User: The target is a nucleotidyltransferase from Runella sp.

Target sequence: MSLFEENRWLQRFQNYQRALTHLDQALKSTEDKSIDEFSDLEIQGTIKCFEMVFDLSWKVLQDYFEEQGYEIGKGPKMNIQQAFKDNLIKDGDEWAKMLDSRNKAAHAYDGDMATEILEKIISSYYFLFDDLDKVLTRIKNNG

Starting nanobody, numbered sequentially: QVQLQESGGGLVQPGGSLRLSCAASGTSFGSYGMGWYRQAPGKERELVASINDSGTKHYAESVEGRFTISRDNVKNTLYLQMNSLKPEDTAMYYCRDLITRSWGQGTQVTVSS

Co-folded model of the target and the binder:
Amino acid sequence: MSLFEENRWLQRFQNYQRALTHLDQALKSTEDKSIDEFSDLEIQGTIKCFEMVFDLSWKVLQDYFEEQGYEIGKGPKMNIQQAFKDNLIKDGDEWAKMLDSRNKAAHAYDGDMATEILEKIISSYYFLFDDLDKVLTRIKNNG
Amino acid sequence: QVQLQESGGGLVQPGGSLRLSCAASGTSFGSYGMGWYRQAPGKERELVASINDSGTKHYAESVEGRFTISRDNVKNTLYLQMNSLKPEDTAMYYCRDLITRSWGQGTQVTVSS
Repeated sequence: MSLFEENRWLQRFQNYQRALTHLDQALKSTEDKSIDEFSDLEIQGTIKCFEMVFDLSWKVLQDYFEEQGYEIGKGPKMNIQQAFKDNLIKDGDEWAKMLDSRNKAAHAYDGDMATEILEKIISSYYFLFDDLDKVLTRIKNNG
Repeated sequence: QVQLQESGGGLVQPGGSLRLSCAASGTSFGSYGMGWYRQAPGKERELVASINDSGTKHYAESVEGRFTISRDNVKNTLYLQMNSLKPEDTAMYYCRDLITRSWGQGTQVTVSS
């Protein structure tokens, strides 16, 4: 790979993958605990990792669409909708729930809200990120 | 607290099929996500498939297209349909409630001629 052929969405994708690895590590470090046994630090740390992965997910999509000549605009909603239309993600409704959870995460000082978001990360959102990683990896490798 | 019991494992030839079941009891089934995991000798336990409360499914790359996860909330049962089995699928298979983080005791799948 030449330094002079570096691509913006591929650089962003590397950051996405790094953030996803951190989220995966956070989930693995607590895999022997029930959620009610998580420390406050473990809850908030996992939510912070989720926020980073989510923010990078739609920015990677935005950069990718700009390279493809799309004029989608900035922001998570429109880029997620286009990703669903282009079959880069499979469950648009679940991604919409994830956007709502991301917005709530910025204000998750309430223990019940933080726990609810954590449960969705563990049971659903992590796997959506893993699916996107696979799709973008295939695109990267095919050209 | 949920209790999980797997069944349906066994010895099968390469290319064969098995259907694993996981019966849940003791508390509400299916309020959140469920998953199938496996552990081969000398390896870490790895996710095979998951299904969330909305029915969204996820698969490990090594089994995608060959395995199908499903659940029956009336029977409180999680299923894994395994087709086109390969020797590398040989492992102890575990059911897991992703929220309570509870594990079943496992069912052995062995793919050998």

Every structure and outcome here is a model's prediction, not a laboratory measurement.

Is D53S/H58Y predicted to outperform the starting nanobody?

Model: No, it is predicted to underperform badly. In CDR2, Ser53 removes a charge close to the target's like-charged Glu94. Tyr58 keeps histidine's contacts with target Phe127 and Asp131 but loses the hydrogen bond to Asp130, while binder Asn52 releases target Ser124. Those losses may outweigh any charge relief, though neither edit is isolated.

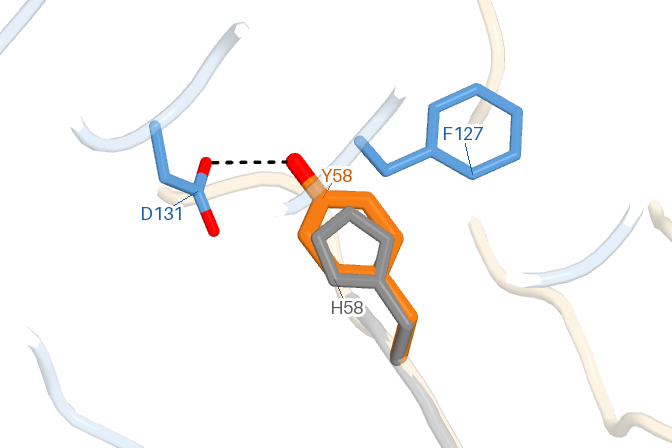
H58Y near target Phe127 and Asp131, with the old binder laid onto the new pose (old side chain gray, new orange, target residues blue). The close-ups each come from a single predicted structure, whose polar contacts are dashed; the text goes by what most predictions agree on, which may be fewer bonds.

User: Where does D53P land relative to the reference, the best design so far?

Model: On par, by prediction, so the starting design stays. Proline also removes the charge near target Glu94, but only grazes Ser123, and binder Ser54 loses its hydrogen bond to target Lys97. The aspartate seems dispensable.

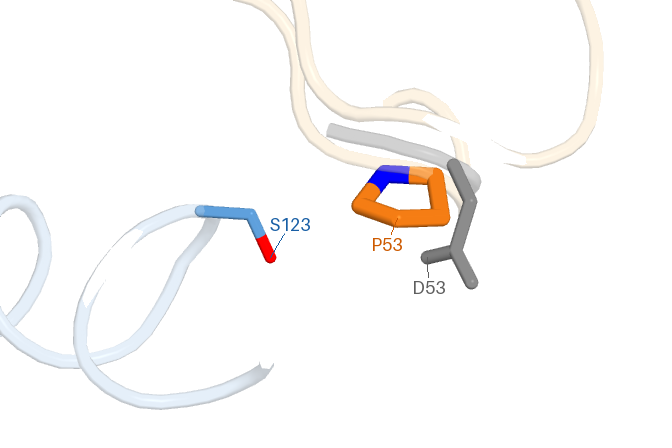
D53P beside target Ser123.

User: Should Y59D/R101K give the target a stronger partner?

Model: No, an equivalent one is predicted, and neither edit is kept. Binder Tyr59's backbone bonds to target Lys134, which Asp59 only brushes. In CDR3, Lys101 preserves arginine's hydrogen bonds to the target backbone at Thr30 and Lys33 and adds Glu31, suggesting that either long, positive side chain serves.

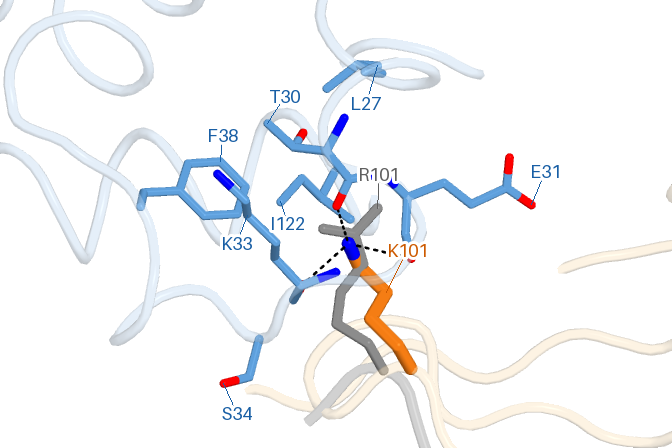
R101K near target Thr30, Glu31 and Lys33.

User: Evaluate the effect of S54Y on affinity.

Model: Predicted affinity decreases. The binder's serine hydrogen-bonds to target Lys97, whereas tyrosine lies against Lys97 and Glu94 without that bond. Binder His58 also loses target Asp130. This charged patch probably suits a small polar group better than a ring.

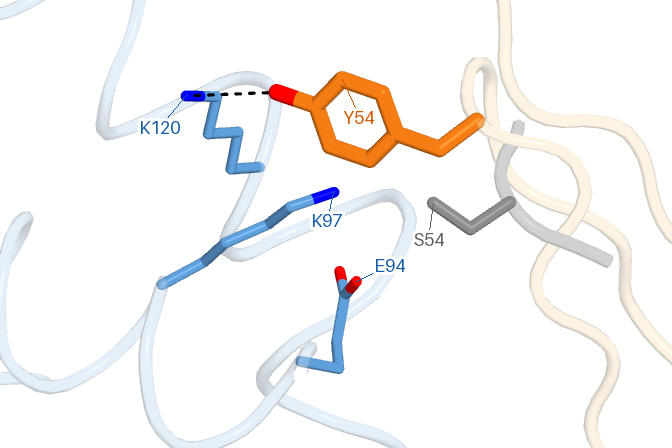
S54Y beside target Glu94 and Lys97.

User: Would L98P/I99L be a stronger or weaker candidate?

Model: Far weaker, the prediction suggests. In the reference's CDR3, Leu98 rests on target Ser123 and Phe127, and Ile99 on Ile35 and Glu119. The variant cannot be placed reliably, so its contacts are unknown. Proline might distort the loop, but either edit could be responsible.

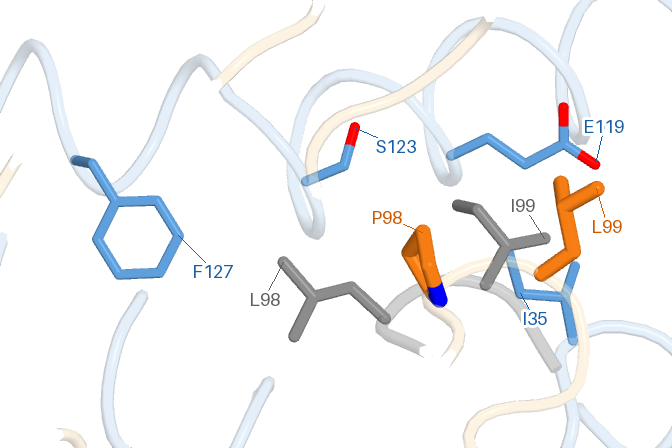
L98P/I99L with target Ile35, Glu119, Ser123 and Phe127.

User: Does N52H/R101K outperform the reference?

Model: No, it is predicted to do far worse, with no dependable binding geometry. The reference's Asn52 hydrogen-bonds to target Glu94 and Ser124. Since R101K was tolerated alongside Y59D, suspicion falls on the bulkier histidine, though it is not tested alone.

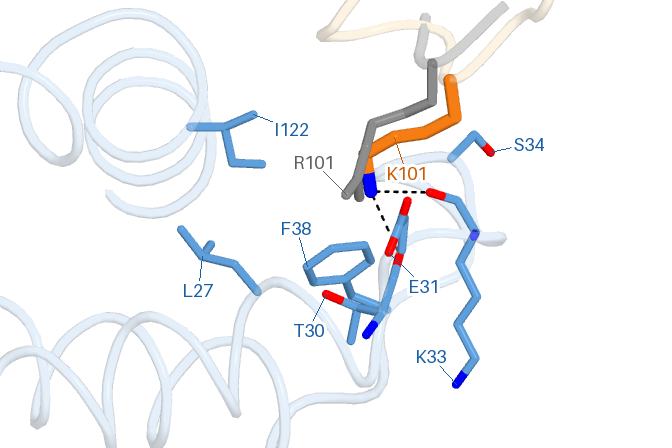
R101K with target Thr30, Glu31 and Lys33.

User: Where does Y59W/I99V land?

Model: Level with the reference in the prediction, so it is not adopted. Binder Trp59 loses the backbone bond to target Lys134, while Val99 retains isoleucine's contacts with target Ile35 and Glu119. A smaller branched side chain apparently suffices there.

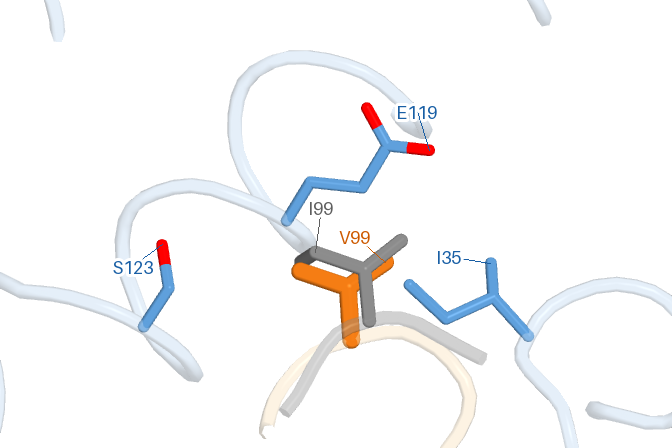
I99V beside target Ile35 and Glu119.

User: Does S50L give the target a stronger partner?

Model: No, a weaker one is expected. Leucine touches target Phe127 just as serine does, but binder Leu98 loses that ring and binder His58 loses target Asp130. The added bulk probably crowds its neighbors.

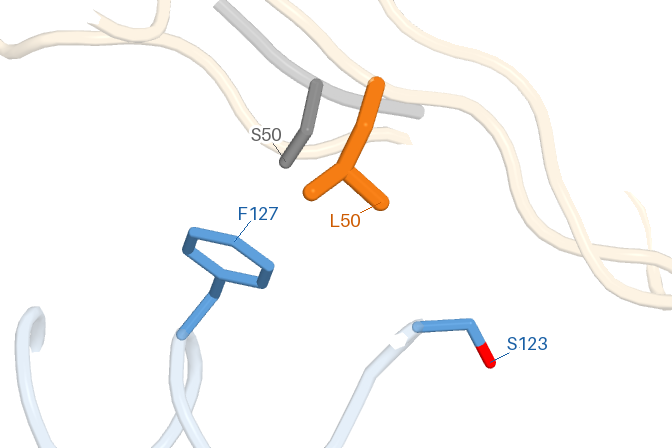
S50L near target Ser123 and Phe127.

User: What does Y32L/T56N do to affinity?

Model: Predicted affinity increases, and this variant becomes the reference. In CDR1, Leu32 settles against target Glu119, which tyrosine only skimmed. In CDR2, Thr56 simply rested on target Asp91; asparagine's amide hydrogen-bonds to it and also reaches Glu94. The backbone of binder Lys57 gains a bond to target Lys90. Either edit, or both, may account for the improvement.

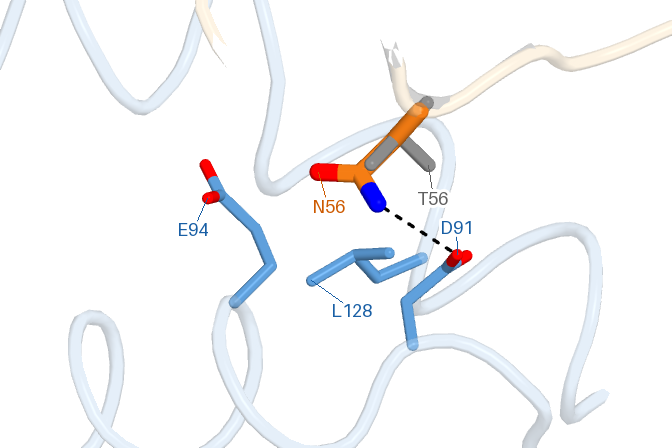
T56N near target Asp91, Glu94 and Leu128.

User: Would R96F be a stronger or weaker candidate?

Model: Weaker, by prediction. Arg96 in CDR3 donates a hydrogen bond to the backbone of target Glu31. Phenylalanine has no side-chain donor and finds no lasting contact, which likely explains the drop.

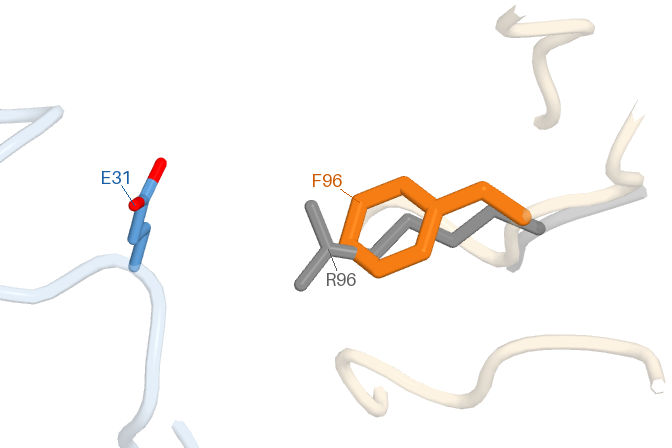
R96F with target Glu31.

User: Does H58I/R101S outperform the reference?

Model: No, its predicted binding is far poorer, and its placement is uncertain. The reference's His58 lies on target Phe127 and hydrogen-bonds to Asp130 and Asp131, while its Arg101 reaches the target backbone at Thr30. Isoleucine cannot form those bonds and serine is probably too short, but their separate costs are unknown.

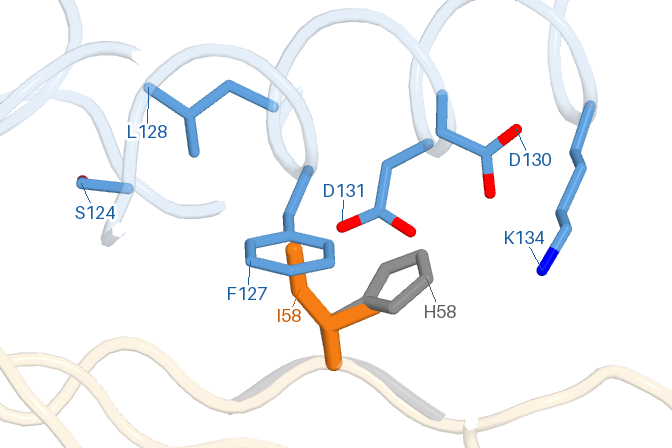
H58I near target Phe127, Asp130 and Asp131, with the variant laid onto the earlier design's pose.

User: Where does N56Y land relative to the reference?

Model: Above it in predicted binding, making it the new reference, with Leu32 retained. Tyrosine gives up asparagine's bond to target Asp91 but spreads across Lys90, Asp91, Glu94 and Leu128 and hydrogen-bonds to Asp131. A broad ring with a polar tip seems to suit this mixed surface, even though binder Asp53 loses a salt bridge to target Lys120 and binder Leu98 leaves target Ser123.

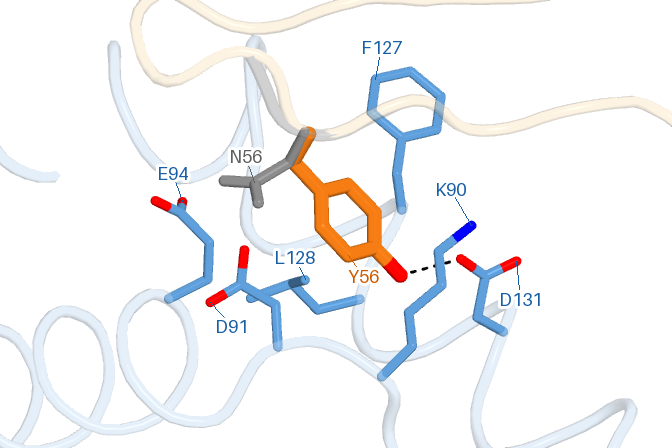
N56Y among target Lys90, Asp91, Glu94, Leu128 and Asp131.

User: Should G33N give the target a stronger partner?

Model: No, the prediction is a weaker one. In CDR1, asparagine presses against target Ser123, which glycine scarcely reaches. However, binder Leu32 leaves target Glu119, and binder Asn52 loses its bonds to target Glu94 and Ser124. Filling this space appears to unsettle more useful contacts.

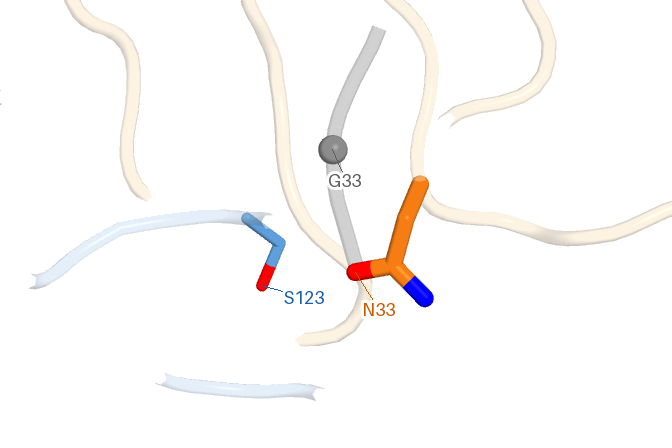
G33N beside target Ser123.

User: Evaluate the effect of Y56L/I99H on affinity.

Model: Predicted affinity falls sharply. Leu56 keeps target Asp91 and Glu94 but loses tyrosine's reach to Lys90, Leu128 and Asp131. His99 trades isoleucine's packing against target Ile35 and Glu119 for hydrogen bonds with Ser34, Ile35 and Asp36. Binder Asn52 also loses target Glu94 and Ser124. The new bonds seem not to compensate, though the blame cannot be divided between the edits.

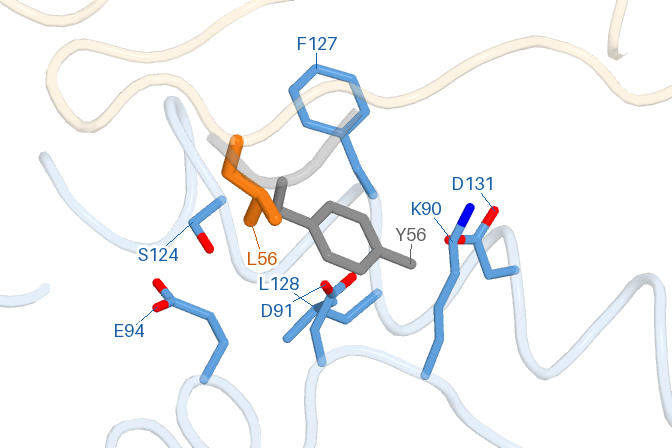
Y56L near target Lys90, Asp91, Glu94, Leu128 and Asp131.

User: Would S54E be a stronger or weaker candidate?

Model: Much weaker, according to the prediction. The reference's Ser54 hydrogen-bonds to target Glu94 and Lys97. Glutamate instead forms salt bridges with Lys97 and Lys120, but binder Asn52 lets go of target Glu94 and Ser124. Pairing with the lysines may pull CDR2 out of its better arrangement.

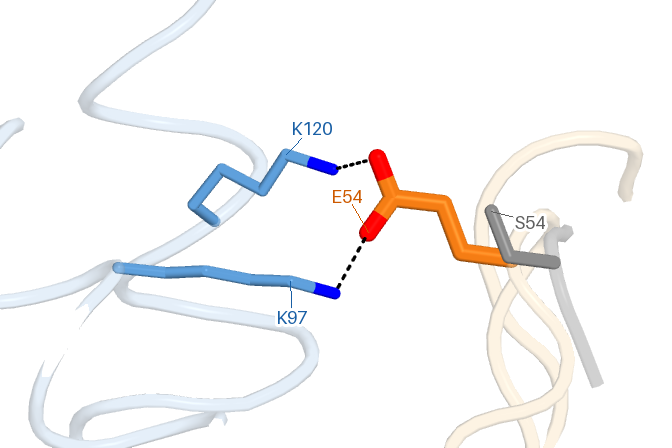
S54E near target Lys97 and Lys120, with the old binder laid onto the new pose.

User: Does L32N outperform the reference?

Model: No, it is expected to underperform. Leucine leans on target Glu119, plausibly along its carbon chain, whereas the polar asparagine makes no stable contact. Farther away, binder His58 loses target Asp130 and binder Tyr59 loses target Lys134, so Leu32 may help seat the whole nanobody.

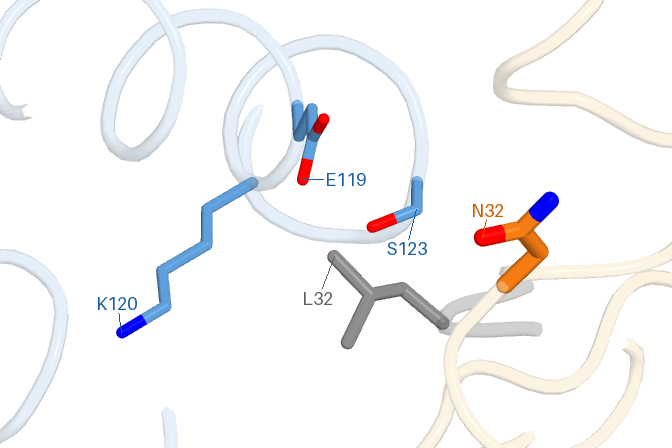
L32N with target Glu119, Lys120 and Ser123.

User: Where does D53P/S54D land?

Model: Below the reference in the prediction. Pro53 brushes target Glu119 and Ser123, where aspartate had no persistent contact. Asp54 exchanges serine's bonds to target Glu94 and Lys97 for a salt bridge with Lys120. The binder shifts, its Leu32 leaving target Glu119 and its Tyr56 leaving target Leu128 and Asp131. D53P alone was neutral in the starting design, so the acid at 54 is the likelier cause.

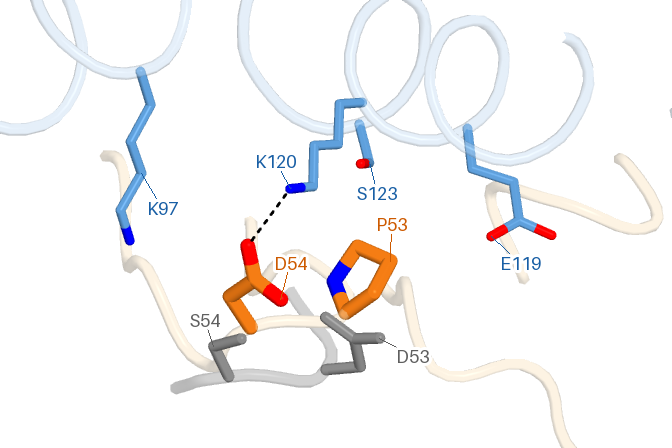
D53P/S54D near target Lys97, Glu119, Lys120 and Ser123, with the old binder laid onto the new pose.

User: Which design is best overall?

Model: The one carrying Y32L/T56Y, with position 56 reached by way of asparagine. It is predicted to bind far better than the start, with a confidently modelled interface.

Final sequence: QVQLQESGGGLVQPGGSLRLSCAASGTSFGSLGMGWYRQAPGKERELVASINDSGYKHYAESVEGRFTISRDNVKNTLYLQMNSLKPEDTAMYYCRDLITRSWGQGTQVTVSS

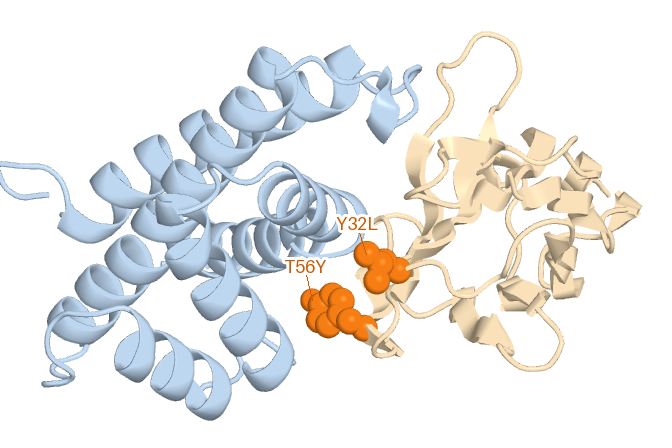
The whole final complex, with the target pale blue, the binder pale orange and side chains that differ from the start as orange spheres.

User: What does this target want from a binder?

Model: The predictions favor a CDR2 that matches the target's charged helical face with hydrogen-bonding side chains. Binder Tyr56 covers target Lys90, Asp91, Glu94 and Leu128 and bonds to Asp131. Binder His58 engages target Asp130 and Asp131, while the compact, neutral Asn52 and Ser54 hold target Glu94, Ser124 and Lys97.

Target Phe127 is surrounded by binder Leu47, Ser50, His58 and Leu98, where position 50 is best kept small. Aliphatic side chains suit binder position 32, against target Glu119, and position 99, where isoleucine or valine meets target Ile35 and Glu119. Long, positive donors, arginine at binder position 96 and arginine or lysine at 101, suit the target backbone from Thr30 to Lys33. Binder positions 53 and 59 appear more forgiving.

The predictions argue against added bulk at binder positions 33, 50 and 54, acids at 54, and removing the donor at 96. Above all, they disfavor new contacts, even salt bridges, that come at the cost of the hydrogen bonds made by binder Asn52 and His58.